# Side-chain replacements in a nanobody against an isochorismatase family protein

The target is an isochorismatase family protein from the Telluria group.

Target sequence: MMTQTIRSIAGIAPVSQLNPAATALVLIDFQNEYYDGKLPIPDGLPAARNAARLVAWADRLGMPVFHVQHVGAATGALFAAGSHAGEIHPLLAPAPHHHIVAKDRVASFAGTDLHAQLQGLGINTLIVAGLMTHMCVSTAVREARSFGASSYKVVVAADASATRDISDWNGDVVAHAGLHRATLTALHDNFADVRNTGAILELPVSAN

Starting nanobody, numbered sequentially along the chain: EVQLVESGGGLVQAGGSLRLSCVASGIDISDDVLAWYRQPPGNERDWVATIFEELTFYADSVKGRFTVSRDNAKNTLYLQMNSLEPEDTATYYCWDMDNKIWGQGTLVTVSS

In silico complex, binder last:
Amino acid sequence: MMTQTIRSIAGIAPVSQLNPAATALVLIDFQNEYYDGKLPIPDGLPAARNAARLVAWADRLGMPVFHVQHVGAATGALFAAGSHAGEIHPLLAPAPHHHIVAKDRVASFAGTDLHAQLQGLGINTLIVAGLMTHMCVSTAVREARSFGASSYKVVVAADASATRDISDWNGDVVAHAGLHRATLTALHDNFADVRNTGAILELPVSAN
Amino acid sequence: EVQLVESGGGLVQAGGSLRLSCVASGIDISDDVLAWYRQPPGNERDWVATIFEELTFYADSVKGRFTVSRDNAKNTLYLQMNSLEPEDTATYYCWDMDNKIWGQGTLVTVSS
């Protein structure tokens, strides 16, 4: 079919089962700046609901949960250190056994110990959800493929991710739903297995 | 008319227990993300607990002492507060995140 993904052409099968001992849930930037701050995301609450379902599922399976948290300068305009806006949304408040990785740039892996922590736990598969789809999520998914032999299989939770309306280079507004779908389509083409939360929750789980 | 009405507040000794109720009228809260916040005297509102479906979430300051629950048949959100401390003194508000509606609050005073 002339609309096949590059992954399909290359013979890469969709993820058909999960090993909880080798899989981690990675939640990116579910922070108050996107809810009651300067960058409100229209589908932010629906995405957080689905992320909460993923966290509950991961915890039941003993799957590690990583919260990536963007920390800006204390006097900065966005995600300021110590501010309410920089705090993780209450629906996704980290449990004591969850991992928190602070970052100071768009990239989740570059400049952090995320890769080292995941390798120390024997992780080879990531389930990724977060904000914003086109920015920190897209970047993290692409980074996860760039570790050579230590690269990750990536599953993106489409409806546990969201973005906002943004003007293009001509000043025309690109609606968040279109930007979200287009970004995930680009990831699906060569970087990730993109699915809705319900499909992820139904994946067969291998013993040990 | 759409409203959330808290009740069950009052004066209680440190170490005591109290159960707050938040009754919704004019809306069905069964599928909503519901939360308790509190406002200590002279301070801003602080998040206390959230419930969504069977999932519950708590601020560090109340973990192990407070329990959020709901009864969908009664359209009511609850907060069971045990081992109360003077620092828990505040006006407690329920919040419906989906409909963006606050209750009017109920005062809890914990004496030392």
């Amino acid at each position: 079919m002339m609309t096949q993904t590059i992954r399909s052409i290359a013979g890469i099968a969709p993820v058909s089962q999960l090993n909880p001992a080798a899989t981690a849930l990675v939640l990116i930037d579910f922070q108050n700046e996107y809810y009651d701050g300067k960058l409100p995301i229209p589908d932010g609450l629906p995405a957080a609901r689905n992320a909460a379902r993923l966290v509950a599922w991961a915890d039941r399976l003993g799957m590690p949960v990583f919260h990536v948290q963007h920390v800006g300068a204390a006097t900065g305009a966005l995600f300021a250190a110590g501010s309410h806006a920089g705090e993780i949304h209450p629906l996704l408040a980290p449990a004591p056994h969850h991992h928190i990785v602070a970052k100071d740039r768009v990239a989740s892996f570059a400049g952090t110990d995320l890769h080292a922590q995941l390798q120390g736990l024997g992780i080879n598969t990531l389930i990724v959800a977060g904000l914003m789809t086109h920015m920190c999520v897209s970047t993290a998914v692409r980074e996860a493929r760039s570790f050579g032999a230590s690269s990750y299989k990536v599953v993106v939770a489409a409806d546990a991710s969201a973005t906002r309306d943004i003007s293009d280079w001509n000043g025309d507004v690109v609606a968040h739903a279109g930007l979200h779908r287009a970004t995930l389509t680009a990831l699906h083409d060569n970087f990730a297995d993109v699915r809705n939360t319900g499909a992820i929750l139904e994946l067969p789980v291998s013993a040990n | 008319e759409v409203q959330l009405v808290e009740s069950g507040g009052g004066l209680v000794q440190a170490g005591g227990s109290l159960r707050l109720s938040c009754v919704a009228s004019g809306i069905d809260i069964s599928d909503d993300v519901l939360a308790w916040y509190r406002q200590p005297p002279g301070n801003e509102r602080d998040w206390v607990a959230t419930i969504f479906e069977e999932l519950t979430f708590y601020a560090d300051s109340v973990k192990g002492r407070f329990t959020v629950s709901r009864d969908n048949a009664k359209n009511t959100l609850y907060l069971q507060m045990n081992s109360l401390e003077p620092e828990d003194t505040a006006t407690y508000y329920c919040w419906d995140m989906d409909n963006k509606i606050w209750g009017q609050g109920t005062l809890v005073t914990v004496s030392s």

All structures and effects come from computational prediction, and none has been confirmed by experiment.

## 1. F52->W + L55->W

The first step places tryptophan at two CDR2 positions of the starting binder, which has no reliable pose and so no assignable contacts. Predicted affinity after these replacements stands below that of the starting design, which remains the template. The variant also fails to settle on the target, so contacts offer no explanation.

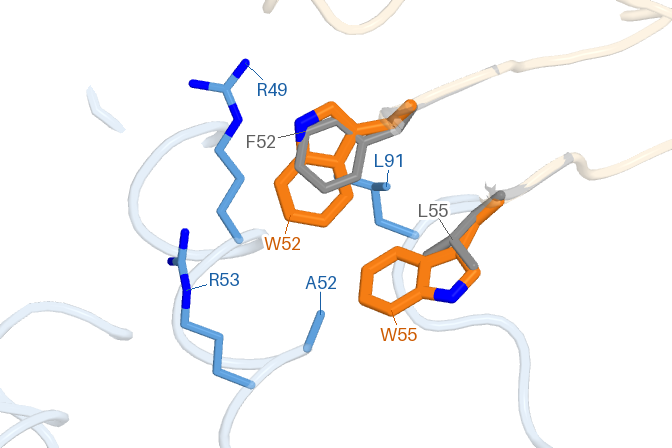
F52->W + L55->W near target R49, A52, R53 and L91, with the old binder laid onto the new pose and old side chains in gray, new ones in orange and target residues in blue. These views use one predicted model apiece and draw its polar contacts as dashes; some don't hold up in repeat predictions, and the text doesn't count them.

## 2. F52->W + M97->E

Consider F52->W in CDR2 with M97->E in CDR3, neither old residue having a defined contact. The pair greatly improves predicted binding and becomes the template.

A clear pose now emerges. Binder W52 rests against the target's helical R49, A52 and R53 and its loop residue L91, while binder E97 lies against target L45 and hydrogen-bonds to H89. The broad indole plausibly suits the flat arginine surfaces, and the carboxylate offers a polar anchor that methionine cannot, but neither replacement is tested alone.

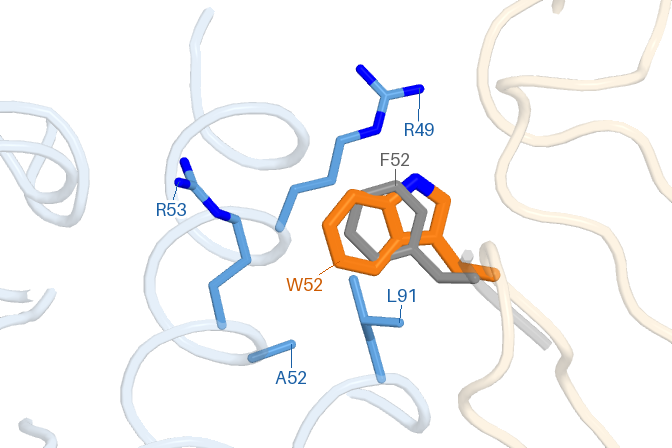
F52->W beside target R49, A52, R53 and L91.

## 3. L55->V

Binder L55, in CDR2, sits against target A52, and this step shortens it to valine. In the prediction, the mutant looks like a large step backward, and the template stays. No dependable pose remains. Valine is still hydrophobic, so its shorter reach or its branching near the backbone may be responsible.

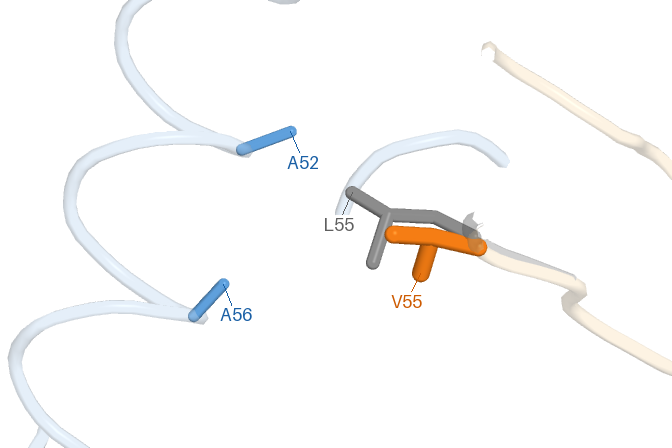
L55->V near target A52 and A56, with the variant laid onto the earlier design's pose.

## 4. F57->Y + D98->E

In the binder, F57 of CDR2 contacts target L91, and D98 of CDR3 forms a salt bridge with target R49. When introduced together, F57->Y + D98->E severely impair predicted binding and are discarded. The binder's placement becomes uncertain. The added hydroxyl or the longer acid could disturb a close fit, but their effects cannot be separated.

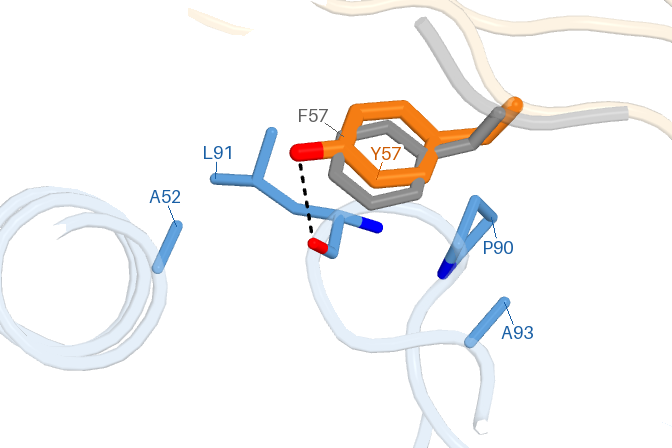
F57->Y beside target A52, P90, L91 and A93.

## 5. T50->V + F57->W

Both replacements fall in CDR2, where binder T50 only grazes target P90 and L91, and binder F57 leans on L91. Computationally, the variant binds favorably compared with the template and succeeds it.

V50 remains as marginal a contact as threonine. W57 keeps target L91, reaches A52 and hydrogen-bonds to the L91 backbone, which phenylalanine's ring cannot do. Binder L55 also gains target A56, while framework D46 comes close to the similarly charged target E87. The added packing and hydrogen bond may explain the gain, though it belongs to the pair.

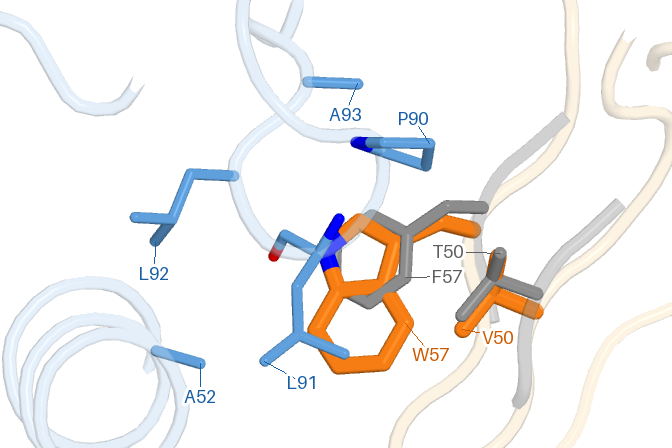
T50->V + F57->W beside target A52, P90, L91, L92 and A93.

## 6. W52->Q

Binder W52, now lying against target R49 and R53, is replaced by glutamine. The model indicates that this weakens the interface sharply, so W52 stays. The variant has no well-defined pose, suggesting that a flexible amide cannot stand in for a broad ring against the arginines.

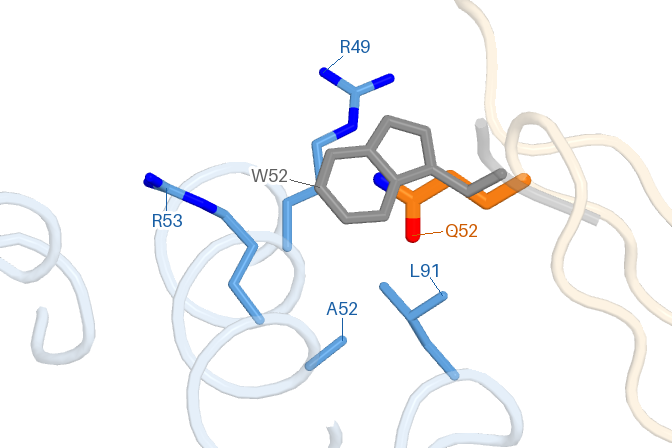
W52->Q beside target R49, A52, R53 and L91.

## 7. W52->I + D98->N

This step alters two binder residues that meet target R49: W52, which also covers R53, and the salt-bridging D98. Predicted affinity stands far below that of the template, which is retained. The model no longer places the binder reliably. Isoleucine lacks the aromatic face and asparagine lacks the charge, and either loss could be enough.

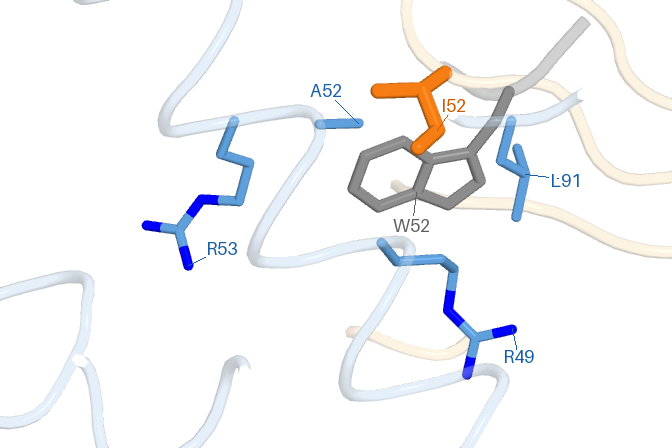
W52->I beside target R49, A52, R53 and L91.

## 8. L55->D + W57->I

Binder L55 touches target A52 and A56, while binder W57 touches A52 and L91 and bonds to the L91 backbone. Exchanging them for aspartate and isoleucine tends to worsen predicted binding, and neither is kept.

D55 makes no lasting contact, and I57 holds only the packing against target L91. Binder V50 settles onto target P90 and L91, and binder W52 onto target A52, apparently without making up the difference. A charge poorly matched to alanines and the missing hydrogen bond are both plausible costs.

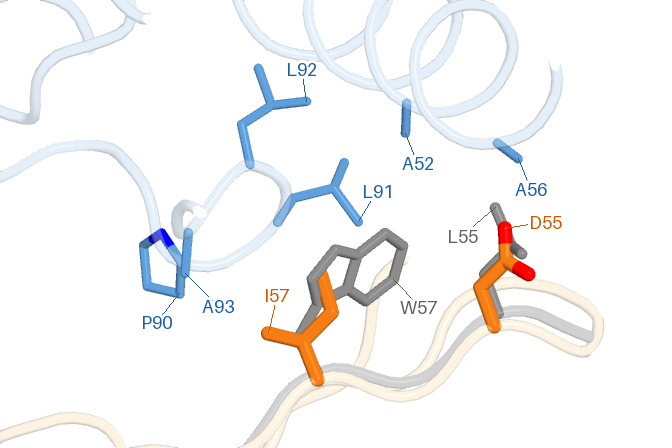
L55->D + W57->I beside target A52, A56, P90, L91, L92 and A93.

## 9. L55->N + E97->A

Binder L55 covers target A52 and A56, and binder E97 contacts target L45 and hydrogen-bonds to H89. The mutant carrying asparagine and alanine at these positions looks like a major setback in the prediction, leaving the template unchanged. No convincing pose survives. The pair removes a hydrophobic contact and a polar anchor at once, so their shares of the loss are unknown.

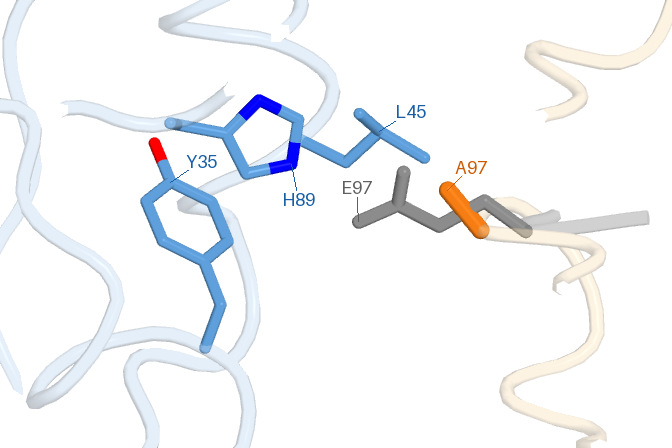
E97->A beside target Y35, L45 and H89.

## 10. V33->I + D98->N

Binder V33, in CDR1, nestles against target L45, R49 and L91, and binder D98 pairs with that same arginine. When introduced into the template, V33->I + D98->N strongly impair predicted binding and are dropped. The pose again becomes unreliable. Isoleucine may crowd its site, or neutralizing D98 may be the cause, as in step 7 it is not tested alone.

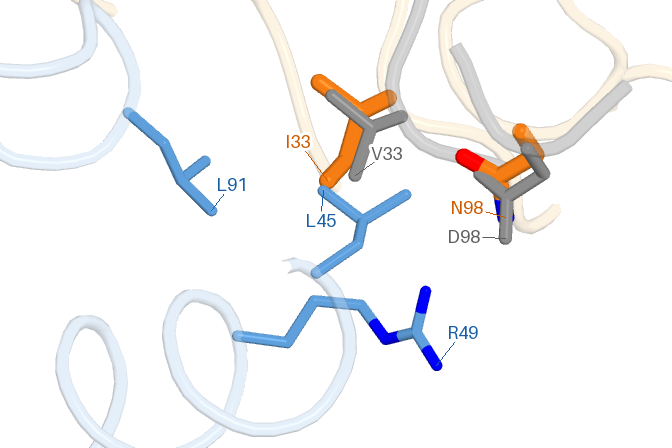
V33->I + D98->N beside target L45, R49 and L91.

## 11. W52->R

Arginine replaces binder W52, which lies over target R49 and R53. Computationally, this variant binds very unfavorably compared with the template and is set aside. It finds no consistent position on the target. As with glutamine, loss of the ring is a likely cause, and a positive charge facing two arginines may add repulsion.

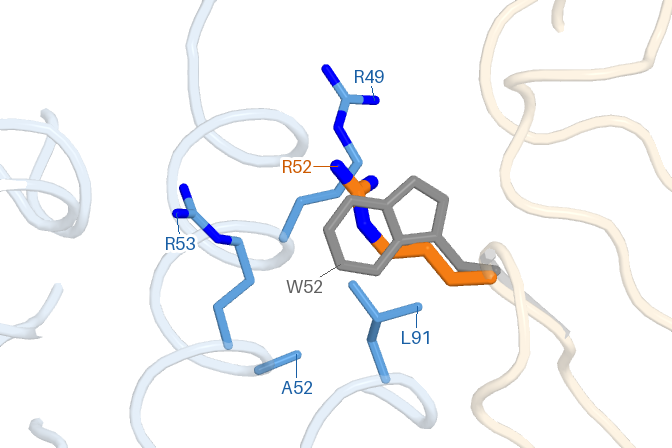
W52->R near target R49, A52, R53 and L91, with the variant laid onto the earlier design's pose.

## 12. V33->G + W52->A

This step trims binder V33, which meets target L45, R49 and L91, and binder W52, which meets R49 and R53. The model indicates a much weaker interface, and the template stands. No trustworthy pose is found, probably because so much packing surface around target R49 disappears. The individual need for V33 remains unresolved.

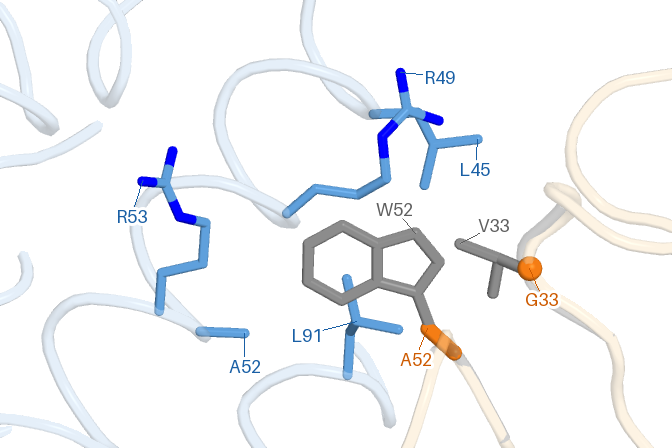
V33->G + W52->A near target L45, R49, A52, R53 and L91, with the variant laid onto the earlier design's pose.

## 13. L55->R + D98->E

Binder L55, against target A52 and A56, becomes arginine, and binder D98, paired with target R49, becomes glutamate. Predicted affinity stands below that of the template, so both original residues stay.

E98 preserves the salt bridge and adds contact with target L45, and binder V50 gains target P90. R55 retains target A56 but loses A52 and approaches the positive target R60. That repulsion is a plausible cost, although E98 also appears in step 4 and cannot be cleared.

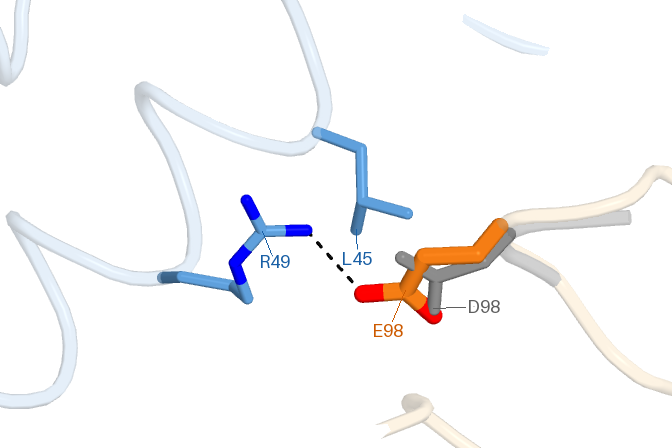
D98->E beside target L45 and R49.

## 14. W57->K

Consider lysine in place of binder W57, which rests on target A52 and L91 and hydrogen-bonds to the L91 backbone. This replacement improves predicted binding and gives the new template.

K57 gives up those contacts and hydrogen-bonds to the backbone of target A93. Binder V50 now sits firmly on target P90 and L91, and binder L55 gains L91 while leaving A56. The slimmer side chain may let its neighbors close onto the target loop while still donating a hydrogen bond.

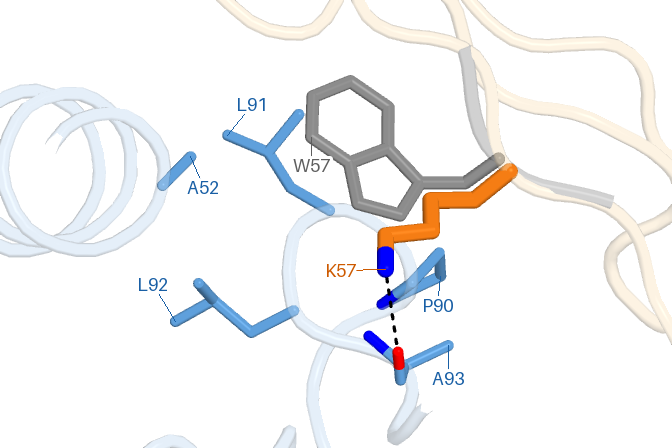
W57->K beside target A52, P90, L91, L92 and A93.

## 15. K57->E

This step reverses the charge of binder K57, the hydrogen-bond partner of the target A93 backbone. In the prediction, the mutant looks like a step backward, and K57 is kept. E57 only brushes target P90, L91 and A93, and binder L55 shifts from target L91 to A52. A carboxylate cannot donate a hydrogen bond to a backbone carbonyl, which probably contributes to the loss.

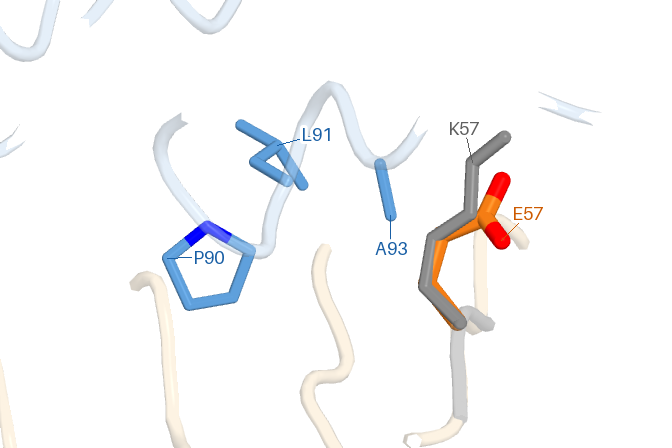
K57->E beside target P90, L91 and A93.

## The final design and what the target favors

The best design comes from step 14 and carries T50->V + F52->W + F57->K + M97->E. It has a confidently modelled interface and is predicted to bind far better than the start.

Final sequence: EVQLVESGGGLVQAGGSLRLSCVASGIDISDDVLAWYRQPPGNERDWVAVIWEELTKYADSVKGRFTVSRDNAKNTLYLQMNSLEPEDTATYYCWDEDNKIWGQGTLVTVSS

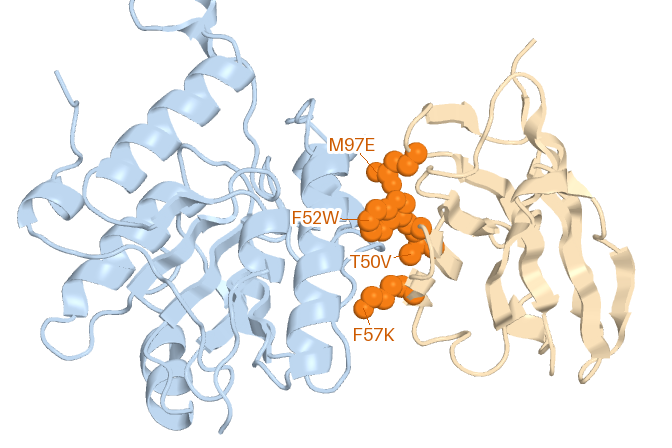
The whole final complex, with the target in pale blue, the binder in pale orange and side chains that differ from the start as orange spheres.

At the target's helical R49 and R53, the predictions favor a large aromatic side chain accompanied by acids. Binder W52 covers both arginines and L91, while binder D98 and E53 form salt bridges with target R49 and R53, respectively. Binder V33 lies against target L45 and R49, and binder E97 meets target L45 and hydrogen-bonds to H89. W52 has the most direct support, since the evidence for V33, E97 and D98 comes from paired replacements and binder E53 is never varied.

Along the target loop from P90 to A93, the predictions favor hydrophobic packing from binder W47, V50 and L55, together with a hydrogen-bond donor at binder position 57 that reaches the target backbone. Lysine does best there among the residues tried.

They disfavor glutamine or arginine at binder position 52, valine at 55 and glutamate at 57. With less certainty, they also argue against polar or charged residues at 55, resizing V33, and removing the acids at 97 and 98.